A lone phenylalanine is the only aromatic residue at this site on the DUF2262 domain-containing protein of Chitinophaga lutea. Around it lie acidic loops, a stretch of helix, and strands that mix greasy and polar side chains.

Target sequence: MQIINKQMDGQVLKGEVLLPGRAQVIQVAFEPDEEIQAPDDEFYAYLISRAAAFVASLSPEAEMAVKEQVSAEITDAAYSQDDEAPIGDAYAQLRDDLQLQQISFFPDDMVWTYSAGTIFAGNIISVQIGYDLEIIEVMVLD

Starting minibinder, 68 residues: MSEAEKRIERAYMRFLRKVARVVLEEHKAAGLEPPKFISPERYLEVGRESGLLERFLRAVERILREAQ

All structures and binding effects here are model predictions, not experimental findings. Each variant makes one or more swaps in the current lead, the best binder so far, and is compared with it.

## Variant 1: R17V

R17 sits in the binder's first helix. Its partners are unknown, because the starting design has no reliable placement on the target. Predicted binding, given R17V, drops. The placement stays uncertain, so contacts cannot explain the loss.

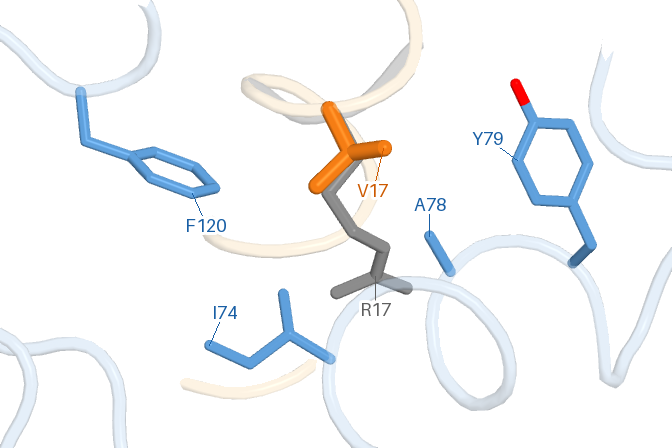
R17V with target I74, A78, Y79 and F120, the old binder overlaid on the new pose (old side chain gray, new orange, target blue). Each close-up shows one of several predicted models, with close polar atoms joined by dashes; a bond that most other predictions lack is treated as absent in the text.

## Variant 2: K28Y

K28Y trades a positive charge for an aromatic ring later in the same helix. With it in place, the modelled binder appears to underperform the starting design, and still finds no definite position.

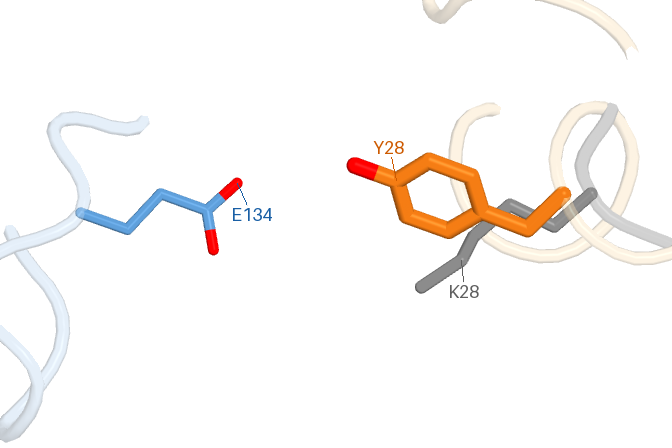
K28Y near target E134, with the old binder overlaid on the new pose.

## Variant 3: K28G

K28G removes that side chain altogether. The predicted effect is unfavorable for binding. Both swaps here lose the charge, which may matter, but there is no dependable pose to check this against.

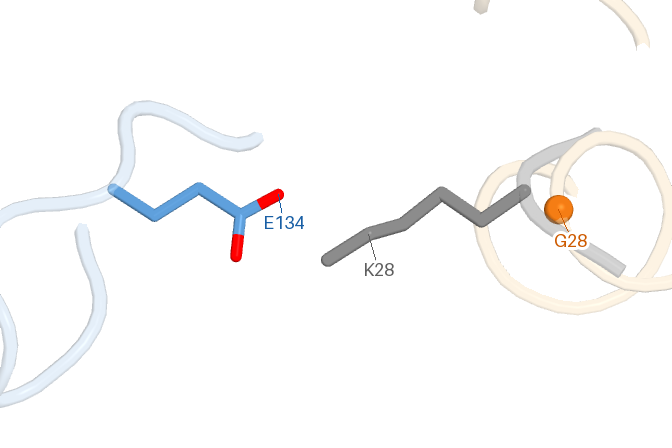
K28G near target E134.

## Variant 4: A20G

A20G takes a methyl group off the first helix. Computed binding falls. The pose remains unresolved, though glycine may make the helix less stable.

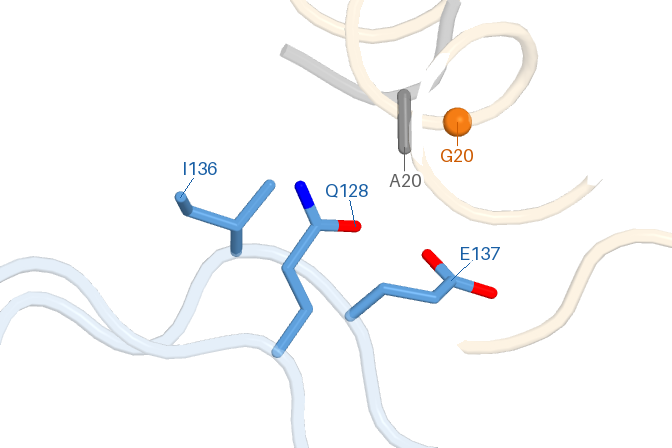
A20G with target Q128, I136 and E137.

## Variant 5: I38L

I38L moves a side-chain branch in the loop after the first helix. With this swap, the binder is predicted to outbind the starting design by a wide margin, and becomes the current lead. It now has a credible pose, with L38 against target E137. Branching farther from the backbone may let the loop settle beside the target strand, although one contact hardly explains so large a gain.

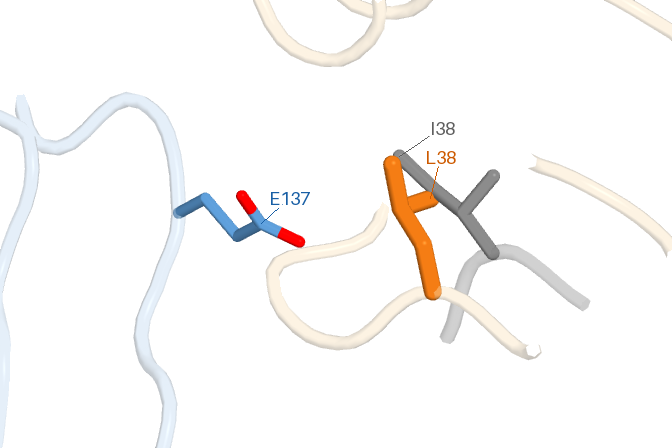
I38L beside target E137.

## Variant 6: L24A

Binder L24, in the first helix, rests on target I136. The predicted effect of L24A is roughly neutral, and the swap is not kept. Alanine only grazes I136, while binder K18 gains contact with target D33. Bulk at position 24 seems dispensable.

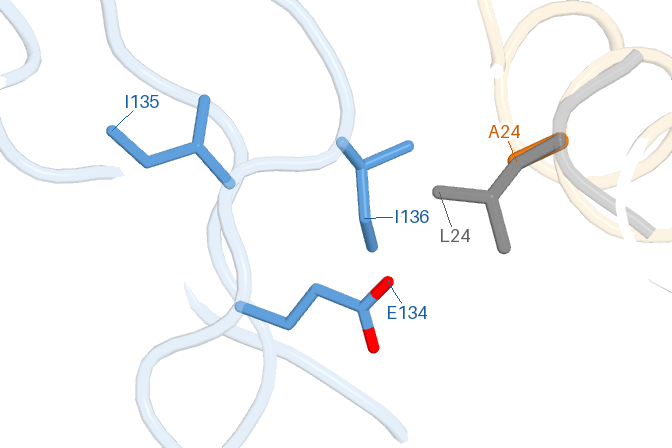
L24A with target E134, I135 and I136.

## Variant 7: R14N, L24N, F37A

In the first helix, R14 lies against target D33 and E34 and forms a salt bridge with E35, while L24 meets target I136. Binder loop residue F37 covers target E73, I74, A77 and V138. Given all three swaps, predicted binding drops sharply.

Both asparagines make only glancing contact, and A37 has no stable partner. Binder K36 loses its backbone hydrogen bond to target V138, and binder R7 its bridge to target E35. Despite a few new contacts elsewhere, helix and loop probably both loosen, and no single swap can be blamed.

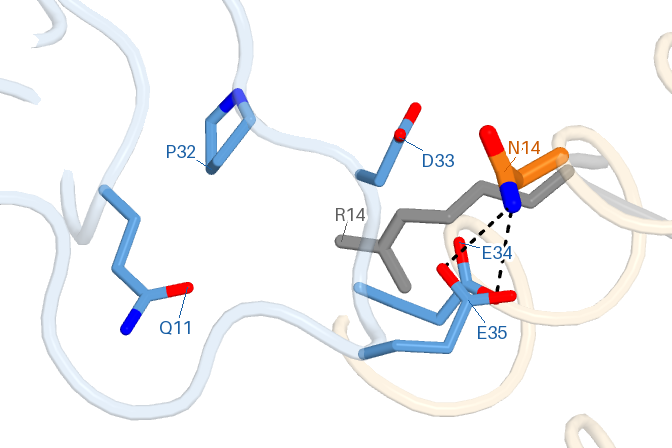
R14N with target Q11, P32, D33, E34 and E35.

## Variant 8: M13S

M13, in the first helix, only brushes target M139. With M13S in place, the modelled binder falls far short of the current lead. Serine makes no lasting contact, and binder R17 picks up target V111. These small changes do not explain the loss; methionine may instead support the binder's own fold.

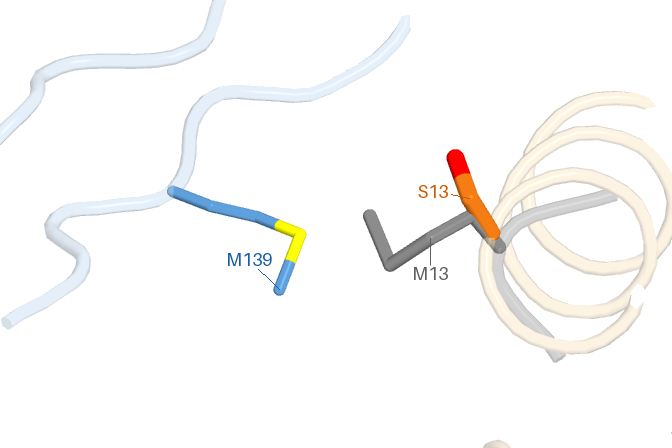
M13S near target M139.

## Variant 9: L24I, K36R, A59N

Binder L24 touches target I136. In the loop, K36 leans on target E73 and I135 and pairs backbones with V138, while A59, in the third helix, skims target E35. The computed effect of the three swaps is strongly unfavorable. No reliable pose survives, leaving the cause open, though isoleucine and asparagine both suit helices less well than the residues they replace.

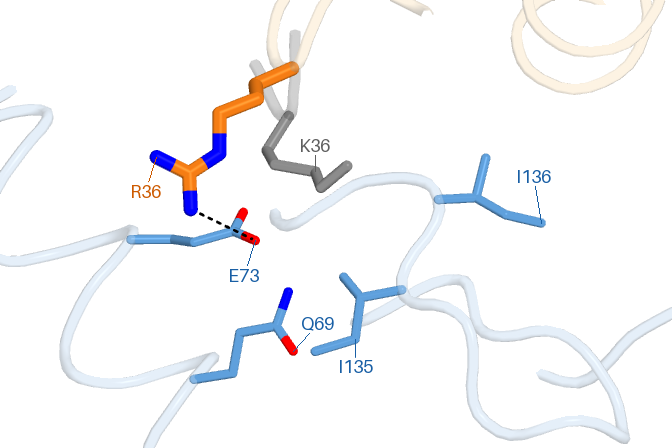
K36R with target Q69, E73, I135 and I136.

## Variant 10: Y43K

Y43, in the binder's second helix, lies against target E137 and hydrogen-bonds to it. Predicted binding, given Y43K, rises, and the swap joins I38L in the current lead. Lysine forms a salt bridge with E137, suggesting that this carboxylate prefers a full positive charge to a hydroxyl.

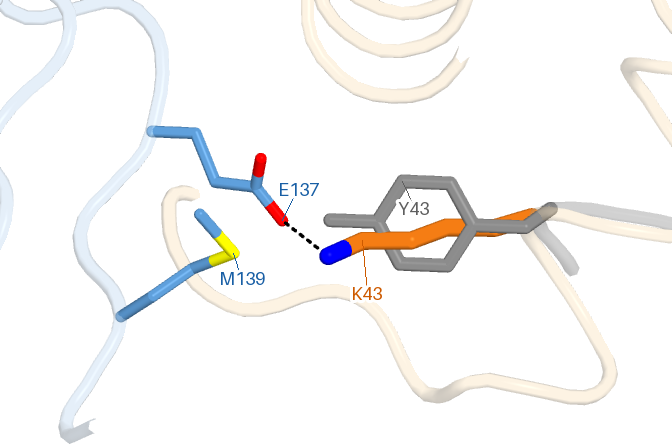
Y43K with target E137 and M139.

## Variant 11: R10Q, R14K, R17E

These three arginines line the first helix. R10 touches target V12, R14 engages target Q11 and the loop from P32 to E35, and R17 bridges to target D33 while contacting F106 and Q128. With all three replaced, the binder is predicted to trail the current lead badly.

It adopts a different pose, with K14 bridging to target E31 and binder E17 close to that same acid. Losing positive charge against an acidic surface is a plausible cause, but the swaps cannot be separated.

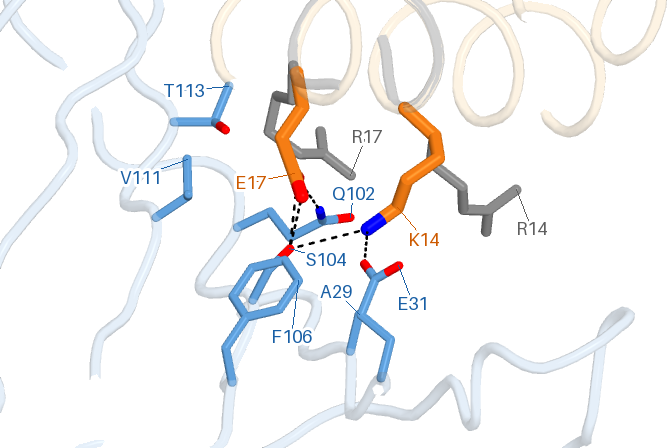
R17E and R14K with target E31, Q102, S104 and V111, the old binder overlaid on the new pose.

## Variant 12: K18M, A20G, L38M

Binder K18 bonds to the backbone of target D33 and pairs with E34. Binder A20 and L38 both rest on target E137. The predicted effect of swapping all three is unfavorable. M18 lets go of the target and G20 leaves E137, although M38 keeps that contact. The loss agrees with the earlier A20G result without isolating glycine as the cause.

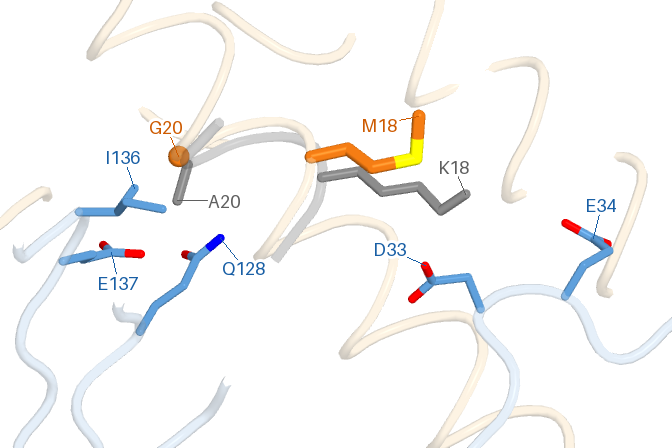
A20G and K18M with target D33, E34, Q128, I136 and E137.

## Variant 13: P40A

P40, in the second helix, has no regular partner on the target. Given P40A, computed binding stays about level, and proline is retained. Alanine has no partner either, as expected for a position outside the interface.

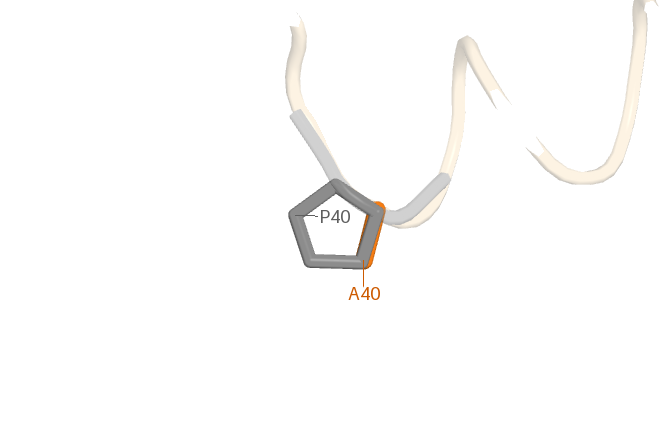
P40A, with no target residue close enough to show.

## Variant 14: L24H, F37I, L64E

Binder L24 sits on target I136, and binder F37 spans target E73, I74, A77 and V138. L64, in the third helix, has no consistent target contact. With the three swaps in place, the modelled binder appears to outbind the current lead, and all are carried forward.

H24 keeps I136 and adds a hydrogen bond to target E134, while I37 holds only V138. Binder R62 takes over from R14 in bridging to target E35. The new polar contact may help, and the phenyl ring seems unnecessary in this combination, but no one swap earns the credit.

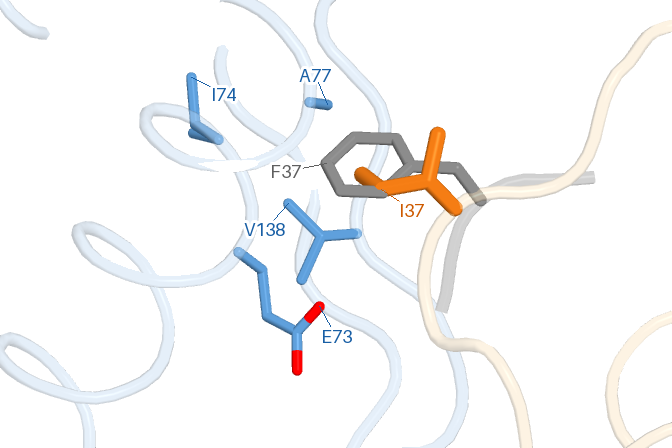
F37I with target E73, I74, A77 and V138.

## Variant 15: K18Q

Binder K18 forms a salt bridge with target E34. The predicted effect of K18Q is about neutral, so lysine stays. Glutamine only skims target D33 and E34, which suggests that the bridge adds little.

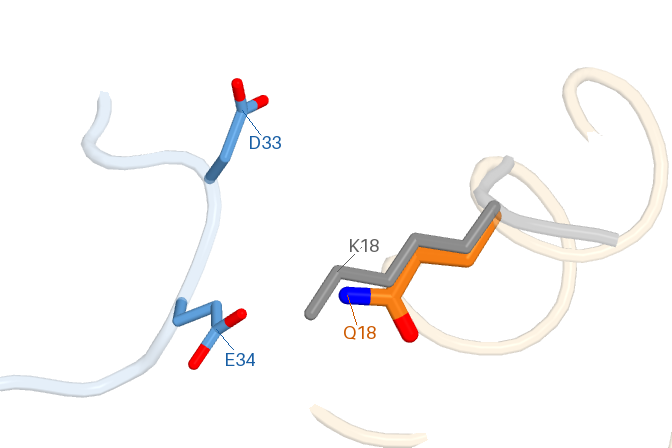
K18Q near target D33 and E34.

## Variant 16: R7F, R14F, R17D

Along the first helix, R7 pairs with target E35, R14 lies across target D33 to E35, and R17 meets target F106 and Q128. Given these swaps, predicted binding falls steeply.

The pose shifts. F7 disengages, F14 keeps D33 and E34, and D17 retains only packing against Q128. Binder R10 and R62 also lose their salt bridges. Again, the helix has probably shed too much positive charge for this surface.

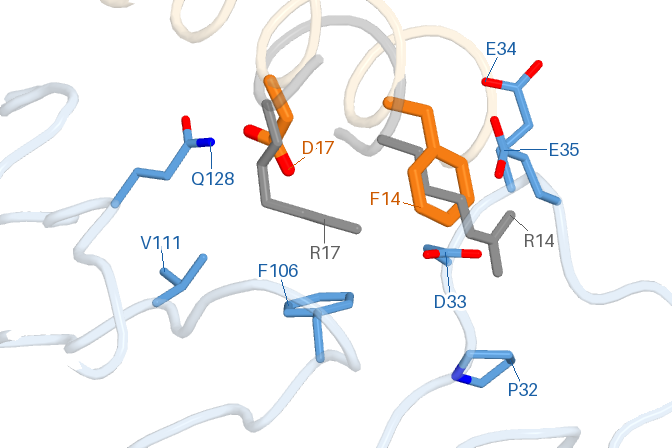
R14F and R17D with target D33, E34, E35, F106 and Q128.

## Variant 17: L16M, R17L, R62E

In the first helix, L16 grazes target E137 and R17 contacts target F106 and Q128. In the third, R62 bridges to target E35. With all three swapped, the binder is expected to underperform the current lead.

L17 preserves arginine's contacts and adds target V111, but M16 and E62 have no stable partners, and binder R7 and R10 lose their bridges. Poorer charge matching seems likelier than poor packing at position 17.

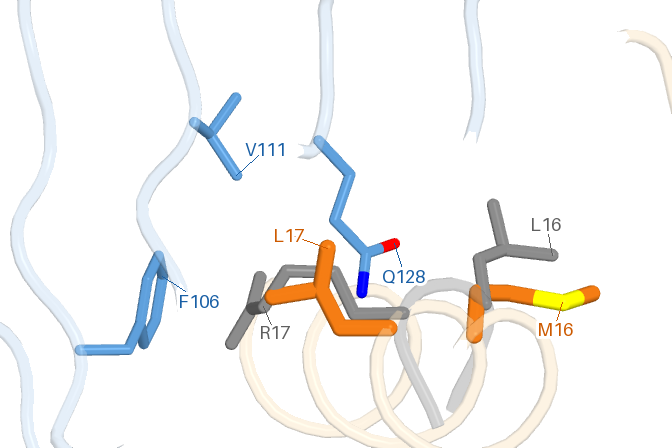
R17L and L16M with target F106, V111 and Q128.

## Variant 18: R17Q

Binder R17 rests on target F106 and Q128, with a hydrogen bond from its backbone to the latter. The computed effect of R17Q is roughly neutral, and arginine stays. Glutamine keeps both Q128 interactions but leaves F106. Binder R7 and R10 lose salt bridges, while R14 gains one with target D33. A neutral polar residue therefore seems sufficient here.

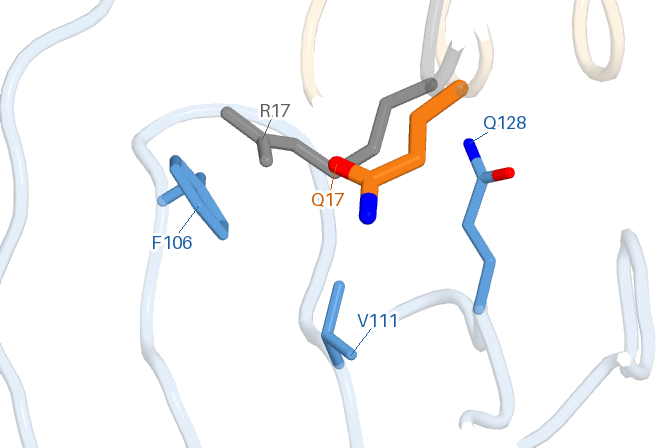
R17Q with target F106, V111 and Q128.

## What the target wants

The best design carries L24H, F37I, I38L, Y43K and L64E, and is predicted to bind far better than the start, with a confidently modelled interface.

Final sequence: MSEAEKRIERAYMRFLRKVARVVHEEHKAAGLEPPKILSPERKLEVGRESGLLERFLRAVERIEREAQ

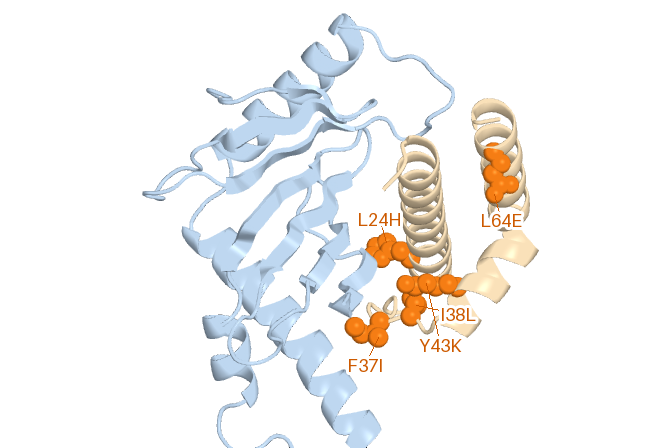
The final complex, with the target pale blue, the binder pale orange and side chains changed from the start as orange spheres.

The predictions favor a binder that follows the target from E134 to V138. The clearest preferences are leucine at binder position 38 and lysine at 43, both meeting target E137 and each supported by a single swap. Around them, binder A20 also touches E137, binder K36 pairs backbones with target V138, and a hydrophobic residue at 37 covers that valine. Binder H24 and K28 offer target E134 a hydrogen bond and a positive charge.

The models also favor positive side chains facing the target's acids: binder R7, R14 and R62 at target D33 to E35, R10 at target D9, and R21 at target D109. This evidence is collective, since either position 17 or 18 tolerates glutamine.

The predictions argue against removing several arginines at once, putting acids on this face, or placing glycine at 20 or 28. They also favor keeping binder M13, however little of the target it touches.